# A minibinder against a YlxR domain-containing protein

The target was a YlxR domain-containing protein from Actinomycetota.

Target sequence: MAANEPERQCIGCGYRGAQSGFLRLTVDLDTEPPRVVVAGEAVRRGRGAYLCRRRACLDRALHRRAFQRAFRASVMVAEEELAAALECAPAGGQANEMGE

Starting binder: SKHLSMKEKIVVYNDYNRLMRPIMARLHASPKGDPEAEKLMLERMDAFHDLVGDSKMEIHRAQNGPGADADADAAAAAKKNQ

Here is the predicted structure of the unmutated complex.
Amino acid sequence: MAANEPERQCIGCGYRGAQSGFLRLTVDLDTEPPRVVVAGEAVRRGRGAYLCRRRACLDRALHRRAFQRAFRASVMVAEEELAAALECAPAGGQANEMGE
Amino acid sequence: SKHLSMKEKIVVYNDYNRLMRPIMARLHASPKGDPEAEKLMLERMDAFHDLVGDSKMEIHRAQNGPGADADADAAAAAKKNQ
Repeated sequence: MAANEPERQCIGCGYRGAQSGFLRLTVDLDTEPPRVVVAGEAVRRGRGAYLCRRRACLDRALHRRAFQRAFRASVMVAEEELAAALECAPAGGQANEMGE
Repeated sequence: SKHLSMKEKIVVYNDYNRLMRPIMARLHASPKGDPEAEKLMLERMDAFHDLVGDSKMEIHRAQNGPGADADADAAAAAKKNQ
């Protein structure tokens, strides 16, 4: 359900959809150089960016240096951490609702 | 890629999203996978990129004004943190 959710654009493929359908990313400013991290409850710093939860979009973003353009900075990207996050169920609003 | 005006890039981008919507719906509806839909997704991504290059975010901002939705949210959060 996308009612009342803002639409976002995937930095990898450009597709627009409801915000809950994407992995949200931000920059951890406590590291040098700044590092791209999955935006969680505890991280609310800096510019946000969004990625489809598909490996092809992560690969495209890495290949095209989309993270550096989105954050307008030389950021470090830990590919393995982001790939693992893509394979996890979304924190909220996903189909299985974490079966809680 | 082609040299397109911003107005032309916006048209291409909107058309891309229109074409991608049913493909993404197929992928979502197929928990075990849909290789045909995935192939179509990749082909559309490549064709789109060939036309507009790395201008995806620039197009988004042009359609939604300064501080496009994602950037506006991030800017507001950054202000509160500073």

All structures and binding effects described here were predicted by computation, not measured.

## The binder's C-terminal region and first helix

The first candidate changed binder aspartate 69 to alanine, which was predicted to leave the binder about as potent as the baseline, the starting design. This loop aspartate had only grazed target Arg8, and alanine made no steady contact, so there was probably little to lose.

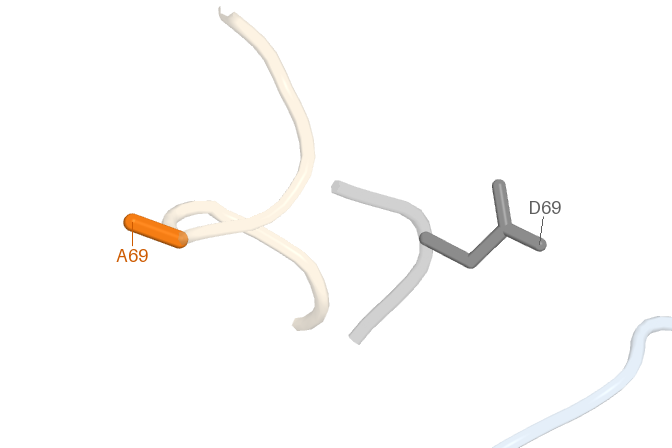
Aspartate 69 to alanine, with the old binder laid onto the new pose, the old side chain gray and the new one orange; target residues, blue in these close-ups, are too distant to be drawn. Only one of the repeated predictions is pictured each time, with dashes for its possible hydrogen bonds; a bond that most other predictions lack is treated as absent in the text.

With alanine 70 to tryptophan, in helix 4, the computed affinity roughly equalled the baseline's. Alanine had rested against target Tyr50, whereas tryptophan only brushed target Arg8. Binder Asp71 and Asp73 also lost their salt bridges to target Arg47 and Arg8, apparently at little cost.

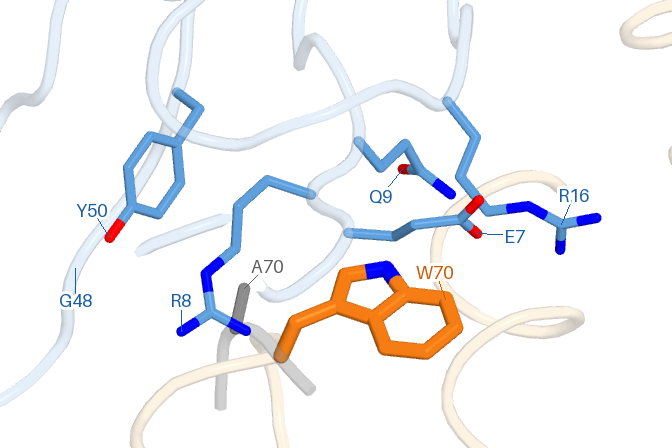
Alanine 70 to tryptophan, with target Arg8, Gly48 and Tyr50.

Asparagine 17 to leucine, in helix 1, made for a far worse predicted binder. Asparagine had lain against target Arg16 and hydrogen-bonded to its backbone. The variant could not be placed reliably on the target, plausibly because leucine has no polar group to satisfy that backbone.

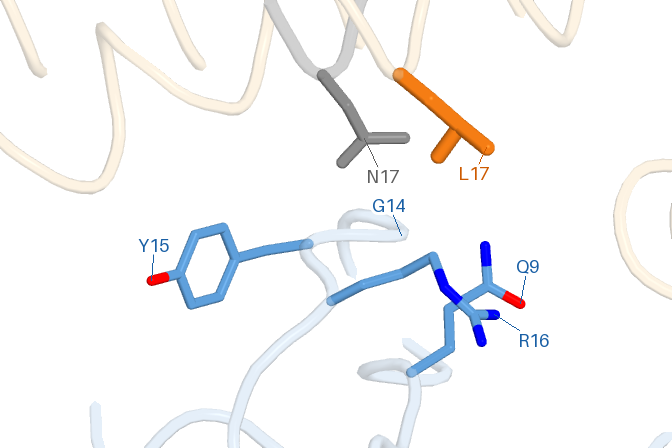
Asparagine 17 to leucine, with target Gln9, Gly14, Tyr15 and Arg16.

Alanine 78 to phenylalanine left predicted potency about where it was. This tail position had made no steady contact. The ring reached target Ala73, but binder Asp73 lost its salt bridge to target Arg8, and no net benefit emerged.

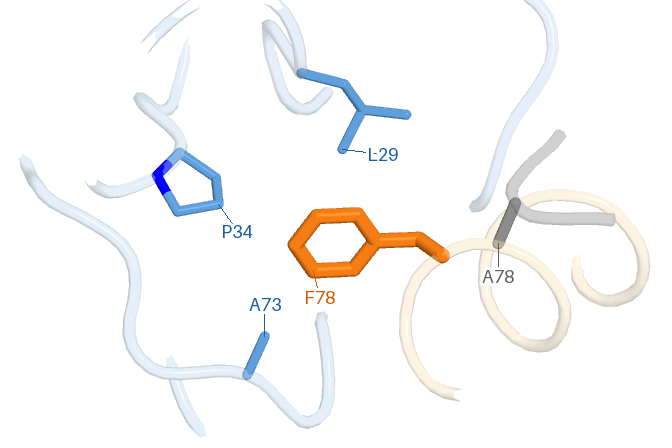
Alanine 78 to phenylalanine, with the old binder laid onto the new pose, beside target Leu29, Pro34 and Ala73.

The modelled affinity with alanine 70 to serine also approximately matched the baseline's. Serine traded the contact with target Tyr50 for glancing ones with Arg8 and Gly46 to Gly48, and binder Asp71 and Asp73 again lost their salt bridges. Tolerance of both serine and tryptophan suggested that position 70 contributed little.

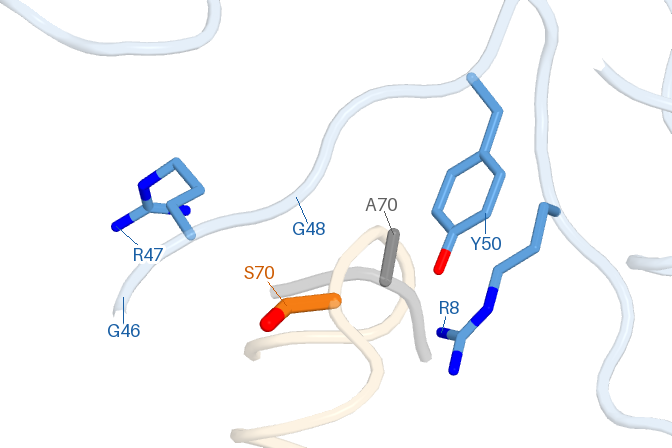
Alanine 70 to serine, with target Arg8, Gly46, Arg47, Gly48 and Tyr50.

Methionine 24 to isoleucine, together with alanine 78 to glycine, gave a much poorer predicted binder, with no trustworthy pose. Binder Met24 had nestled against target Tyr15 and Cys52, while Ala78 had no steady partner. A shorter, branched side chain may have fitted that patch badly, although the replacements were not tested separately.

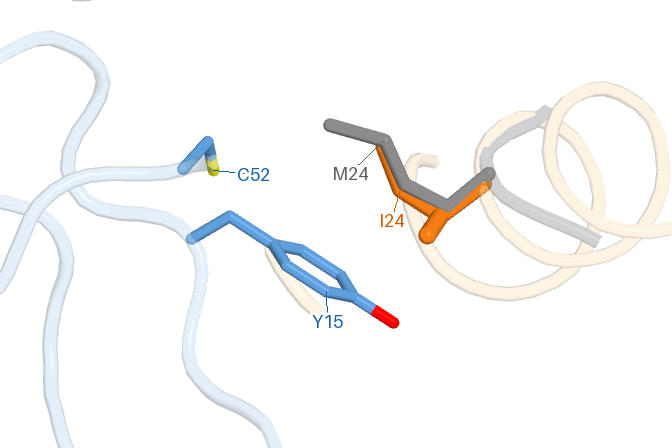
Methionine 24 to isoleucine, with the variant laid onto the earlier design's pose, beside target Tyr15 and Cys52.

## Around target residues 12 to 16, Arg60 and Arg64

Glutamine 63 to asparagine, in helix 3, was expected to leave potency essentially unchanged. Glutamine had only skimmed target Arg16, and the shorter amide had no steady contact, consistent with a peripheral position. None of the replacements so far was kept.

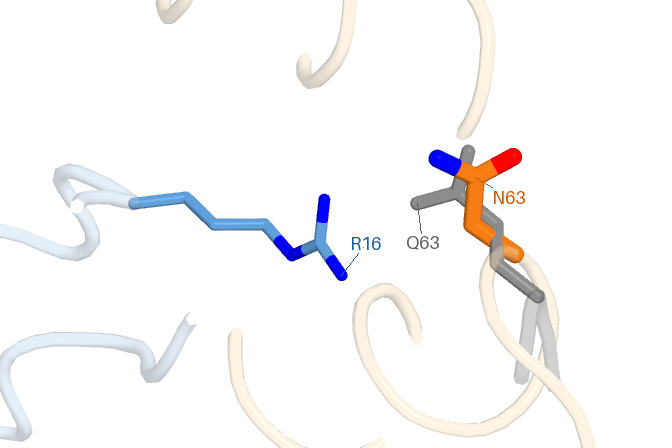
Glutamine 63 to asparagine, with target Arg16.

The affinity predicted for tyrosine 16 to threonine with aspartate 46 to asparagine trailed the baseline's by a wide margin, and no convincing complex emerged. Binder Tyr16 had covered target Cys13 and Gly14 and hydrogen-bonded to the Cys13 backbone, while binder Asp46 had formed a salt bridge with target Arg60. Threonine lacks the reach and asparagine the charge, so either could have been responsible.

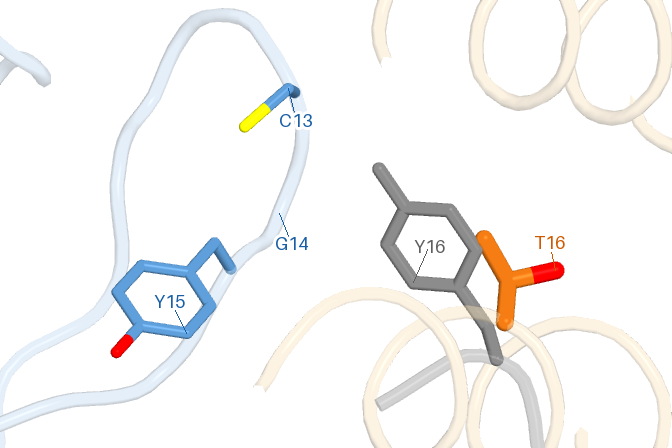
Tyrosine 16 to threonine, with target Cys13, Gly14 and Tyr15.

Asparagine 17 to glutamine with histidine 49 to phenylalanine made for a far better binder in the predictions, and this candidate became the baseline. Glutamine kept asparagine's contacts with target Arg16, added a hydrogen bond to the Gly14 backbone and leaned on Tyr15. In helix 2, phenylalanine gave up histidine's hydrogen bond to target Arg64 but spread across Gly12, Cys13, Arg60 and Arg64. The pose shifted, bringing binder Met57 against target Gln9, while binder Tyr13 lost its hydrogen bond to target Gly14. A longer amide and a nonpolar ring both seemed well suited, but the gain belonged to the pair.

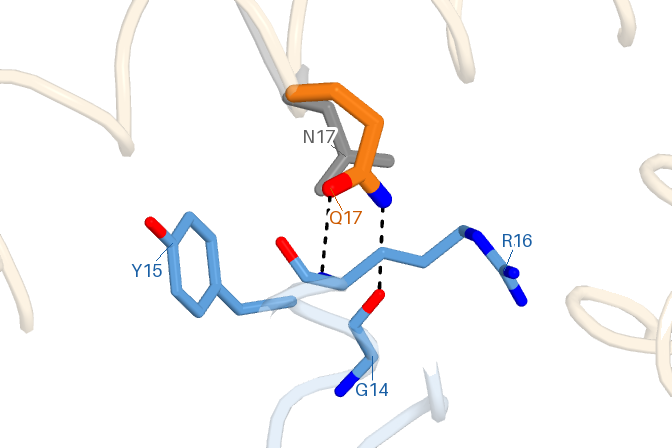
Asparagine 17 to glutamine, with target Gly14, Tyr15 and Arg16.

Phenylalanine 49 to valine was predicted to make the binder less potent than this new baseline. Of the ring's target partners, valine kept only Arg64, and binder Met57 left target Gln9. Valine was probably too small to span the site.

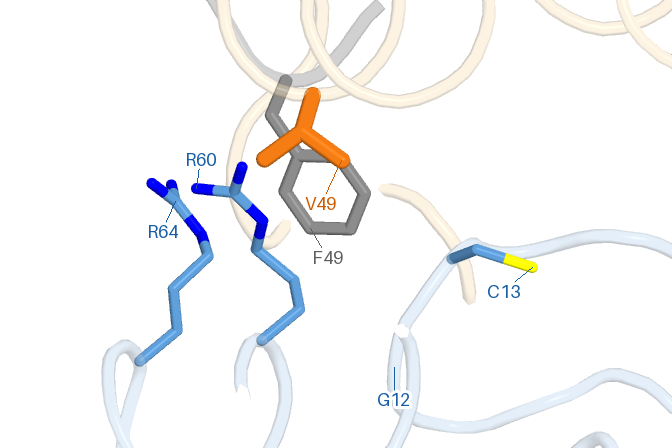
Phenylalanine 49 to valine, with target Gly12, Cys13, Arg60 and Arg64.

With methionine 45 to phenylalanine and aspartate 54 to glutamate, computed affinity fell far below the baseline's. The new ring retained methionine's packing against target Cys13 and Arg60 and extended to Gly12 and Arg64, but the backbone hydrogen bond to Arg60 disappeared. Glutamate kept aspartate's salt bridge to target Arg69 but not the one to Arg64. The pose moved, and binder Phe49 lost target Arg60. Crowding between the rings or altered charge pairing could have explained the drop.

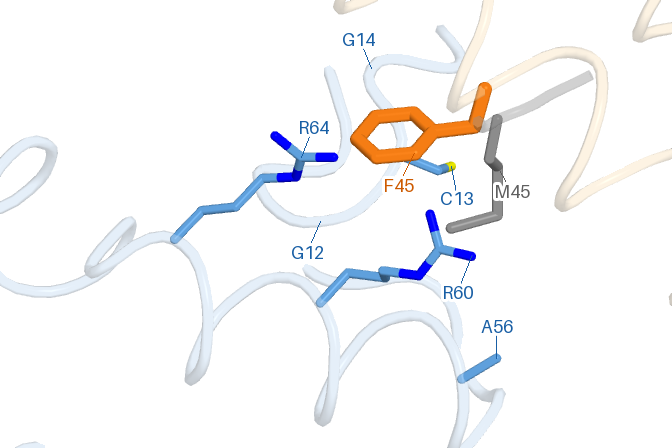
Methionine 45 to phenylalanine, with target Gly12, Cys13, Gly14, Ala56, Arg60 and Arg64.

## Helix 3, helix 2 and the loop between them

Lysine 56 to serine, in helix 3, yielded a better predicted binder and was carried into the baseline. Lysine had lain against target Gln9, Ile11 and Gly14, whereas serine simply hydrogen-bonded to Gln9. A compact polar group may have fitted better, and shedding a positive charge may have helped against this arginine-rich surface.

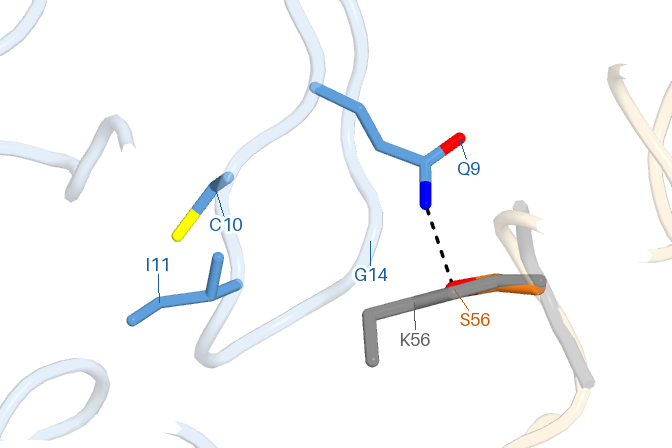
Lysine 56 to serine, with target Gln9, Cys10, Ile11 and Gly14.

Methionine 41 to asparagine, in helix 2, rendered the binder far less potent in the model. Methionine had only grazed target Arg54 and Ala56, and asparagine still brushed Arg54, so the local contacts did not explain the drop. Farther away, binder His60 lost a hydrogen bond to target Arg16, and binder Asp71 a salt bridge to target Arg24. Asparagine's poor helix-forming tendency may have contributed.

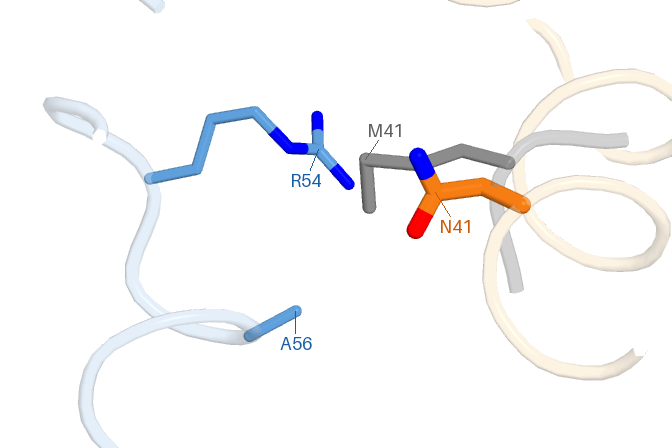
Methionine 41 to asparagine, with target Arg54 and Ala56.

The expected affinity with aspartate 54 to proline and alanine 76 to leucine lagged far behind the baseline's. The loop aspartate had bridged target Arg64 and Arg69, but proline made no steady contact, nor did either residue at binder position 76. The pose shifted, and binder Phe49 lost target Arg60. Removing the carboxylate and stiffening the loop seemed the likelier cause, though this was not isolated.

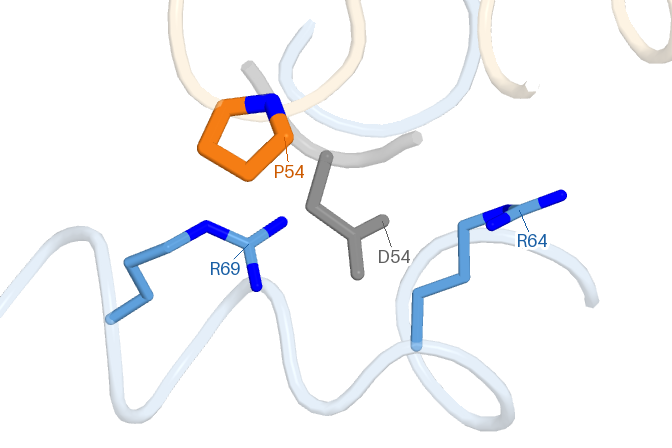
Aspartate 54 to proline, with target Arg64 and Arg69.

Glutamate 38 to isoleucine with aspartate 73 to isoleucine produced a much worse predicted binder. Binder Glu38, in helix 2, had formed a salt bridge with target Arg54, whereas isoleucine merely grazed target Glu97. Binder position 73 had no steady contact before or after. In the shifted pose, binder Asp54 also lost its bridge to target Arg64. Both replacements removed negative charge, which this basic surface probably favored.

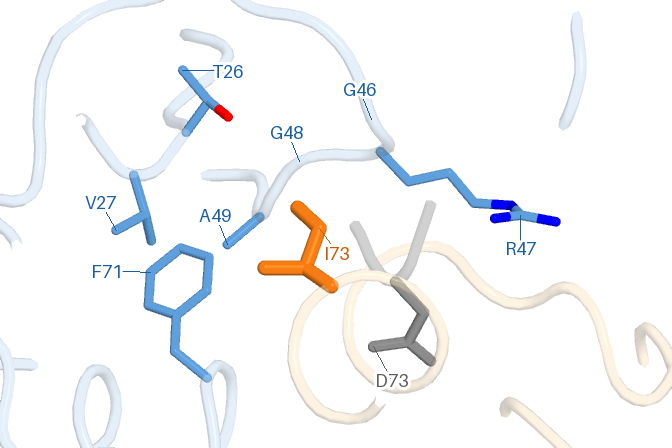
Aspartate 73 to isoleucine, with the old binder laid onto the new pose, beside target Thr26, Val27, Gly46 to Ala49 and Phe71.

Phenylalanine 49 to methionine lowered predicted potency relative to the baseline. Methionine kept target Cys13 and Arg64 but, like valine, missed Arg60. A broad, flat ring appeared to cover this site better than either nonaromatic side chain.

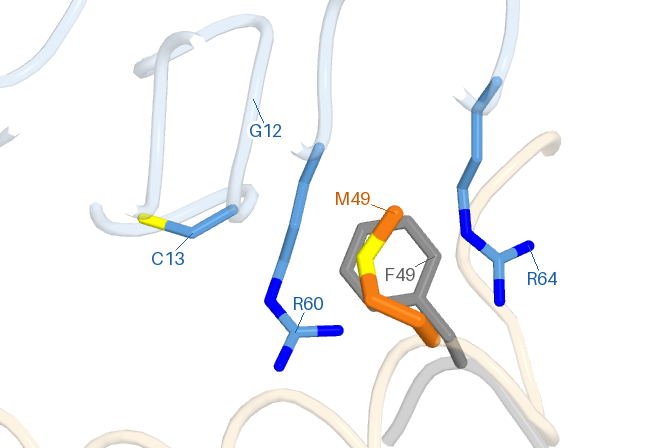
Phenylalanine 49 to methionine, with target Gly12, Cys13, Arg60 and Arg64.

With glutamate 38 to phenylalanine, modelled affinity was far short of the baseline's. The ring settled against target Ala56, the salt bridge to target Arg54 was gone, and the pose shifted. Together with the isoleucine candidate, this suggested that nonpolar contact could not substitute for the charge.

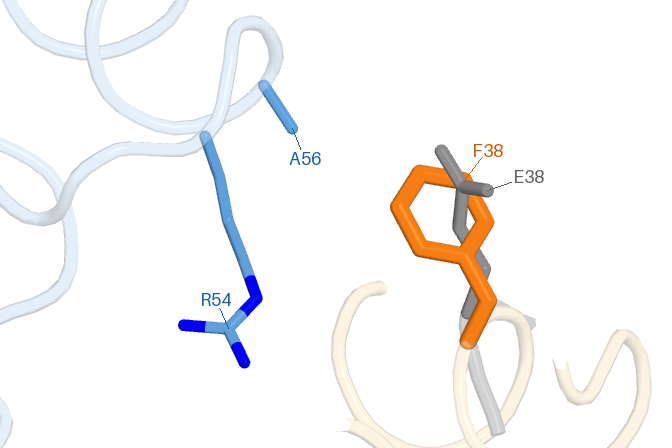
Glutamate 38 to phenylalanine, with target Arg54 and Ala56.

## The whole interface

The best design combined asparagine 17 to glutamine, histidine 49 to phenylalanine and lysine 56 to serine. It was predicted to bind far better than the starting design, with a confidently modelled interface.

Final binder: SKHLSMKEKIVVYNDYQRLMRPIMARLHASPKGDPEAEKLMLERMDAFFDLVGDSSMEIHRAQNGPGADADADAAAAAKKNQ

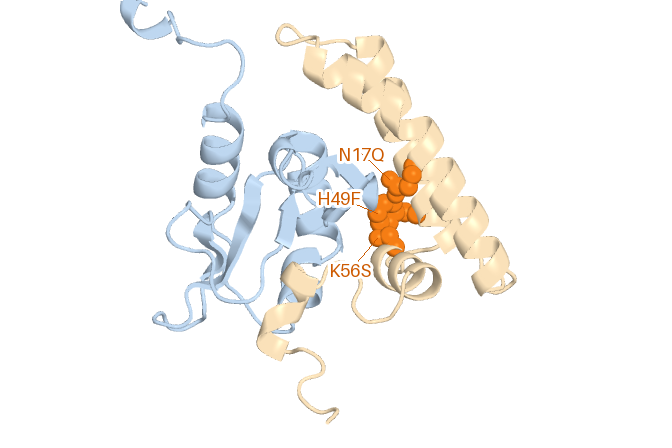
The final complex, with the target pale blue, the binder pale orange and the side chains that differ from the start as orange spheres.

The predictions favored a binder that covered the target's Cys13 to Arg16 stretch and offered acids to the surrounding arginines. Along that stretch, they favored an amide at binder position 17 to hydrogen-bond with the backbone, phenylalanine at 49 across target Cys13, Arg60 and Arg64, and a small polar residue at 56 beside target Gln9. Binder Tyr16, Met24 and Met45 supplied further packing, though they were changed only in paired replacements.

Among the acids, the clearest case was binder Glu38 facing target Arg54. Binder Asp46 facing target Arg60, and binder Asp54 between target Arg64 and Arg69, also seemed worth keeping, again on paired evidence. The predictions argued against hydrophobic residues at binder positions 17 and 38, valine or methionine at 49, and asparagine in place of Met41. Single replacements at binder positions 63, 69, 70 and 78 made little predicted difference in the starting design.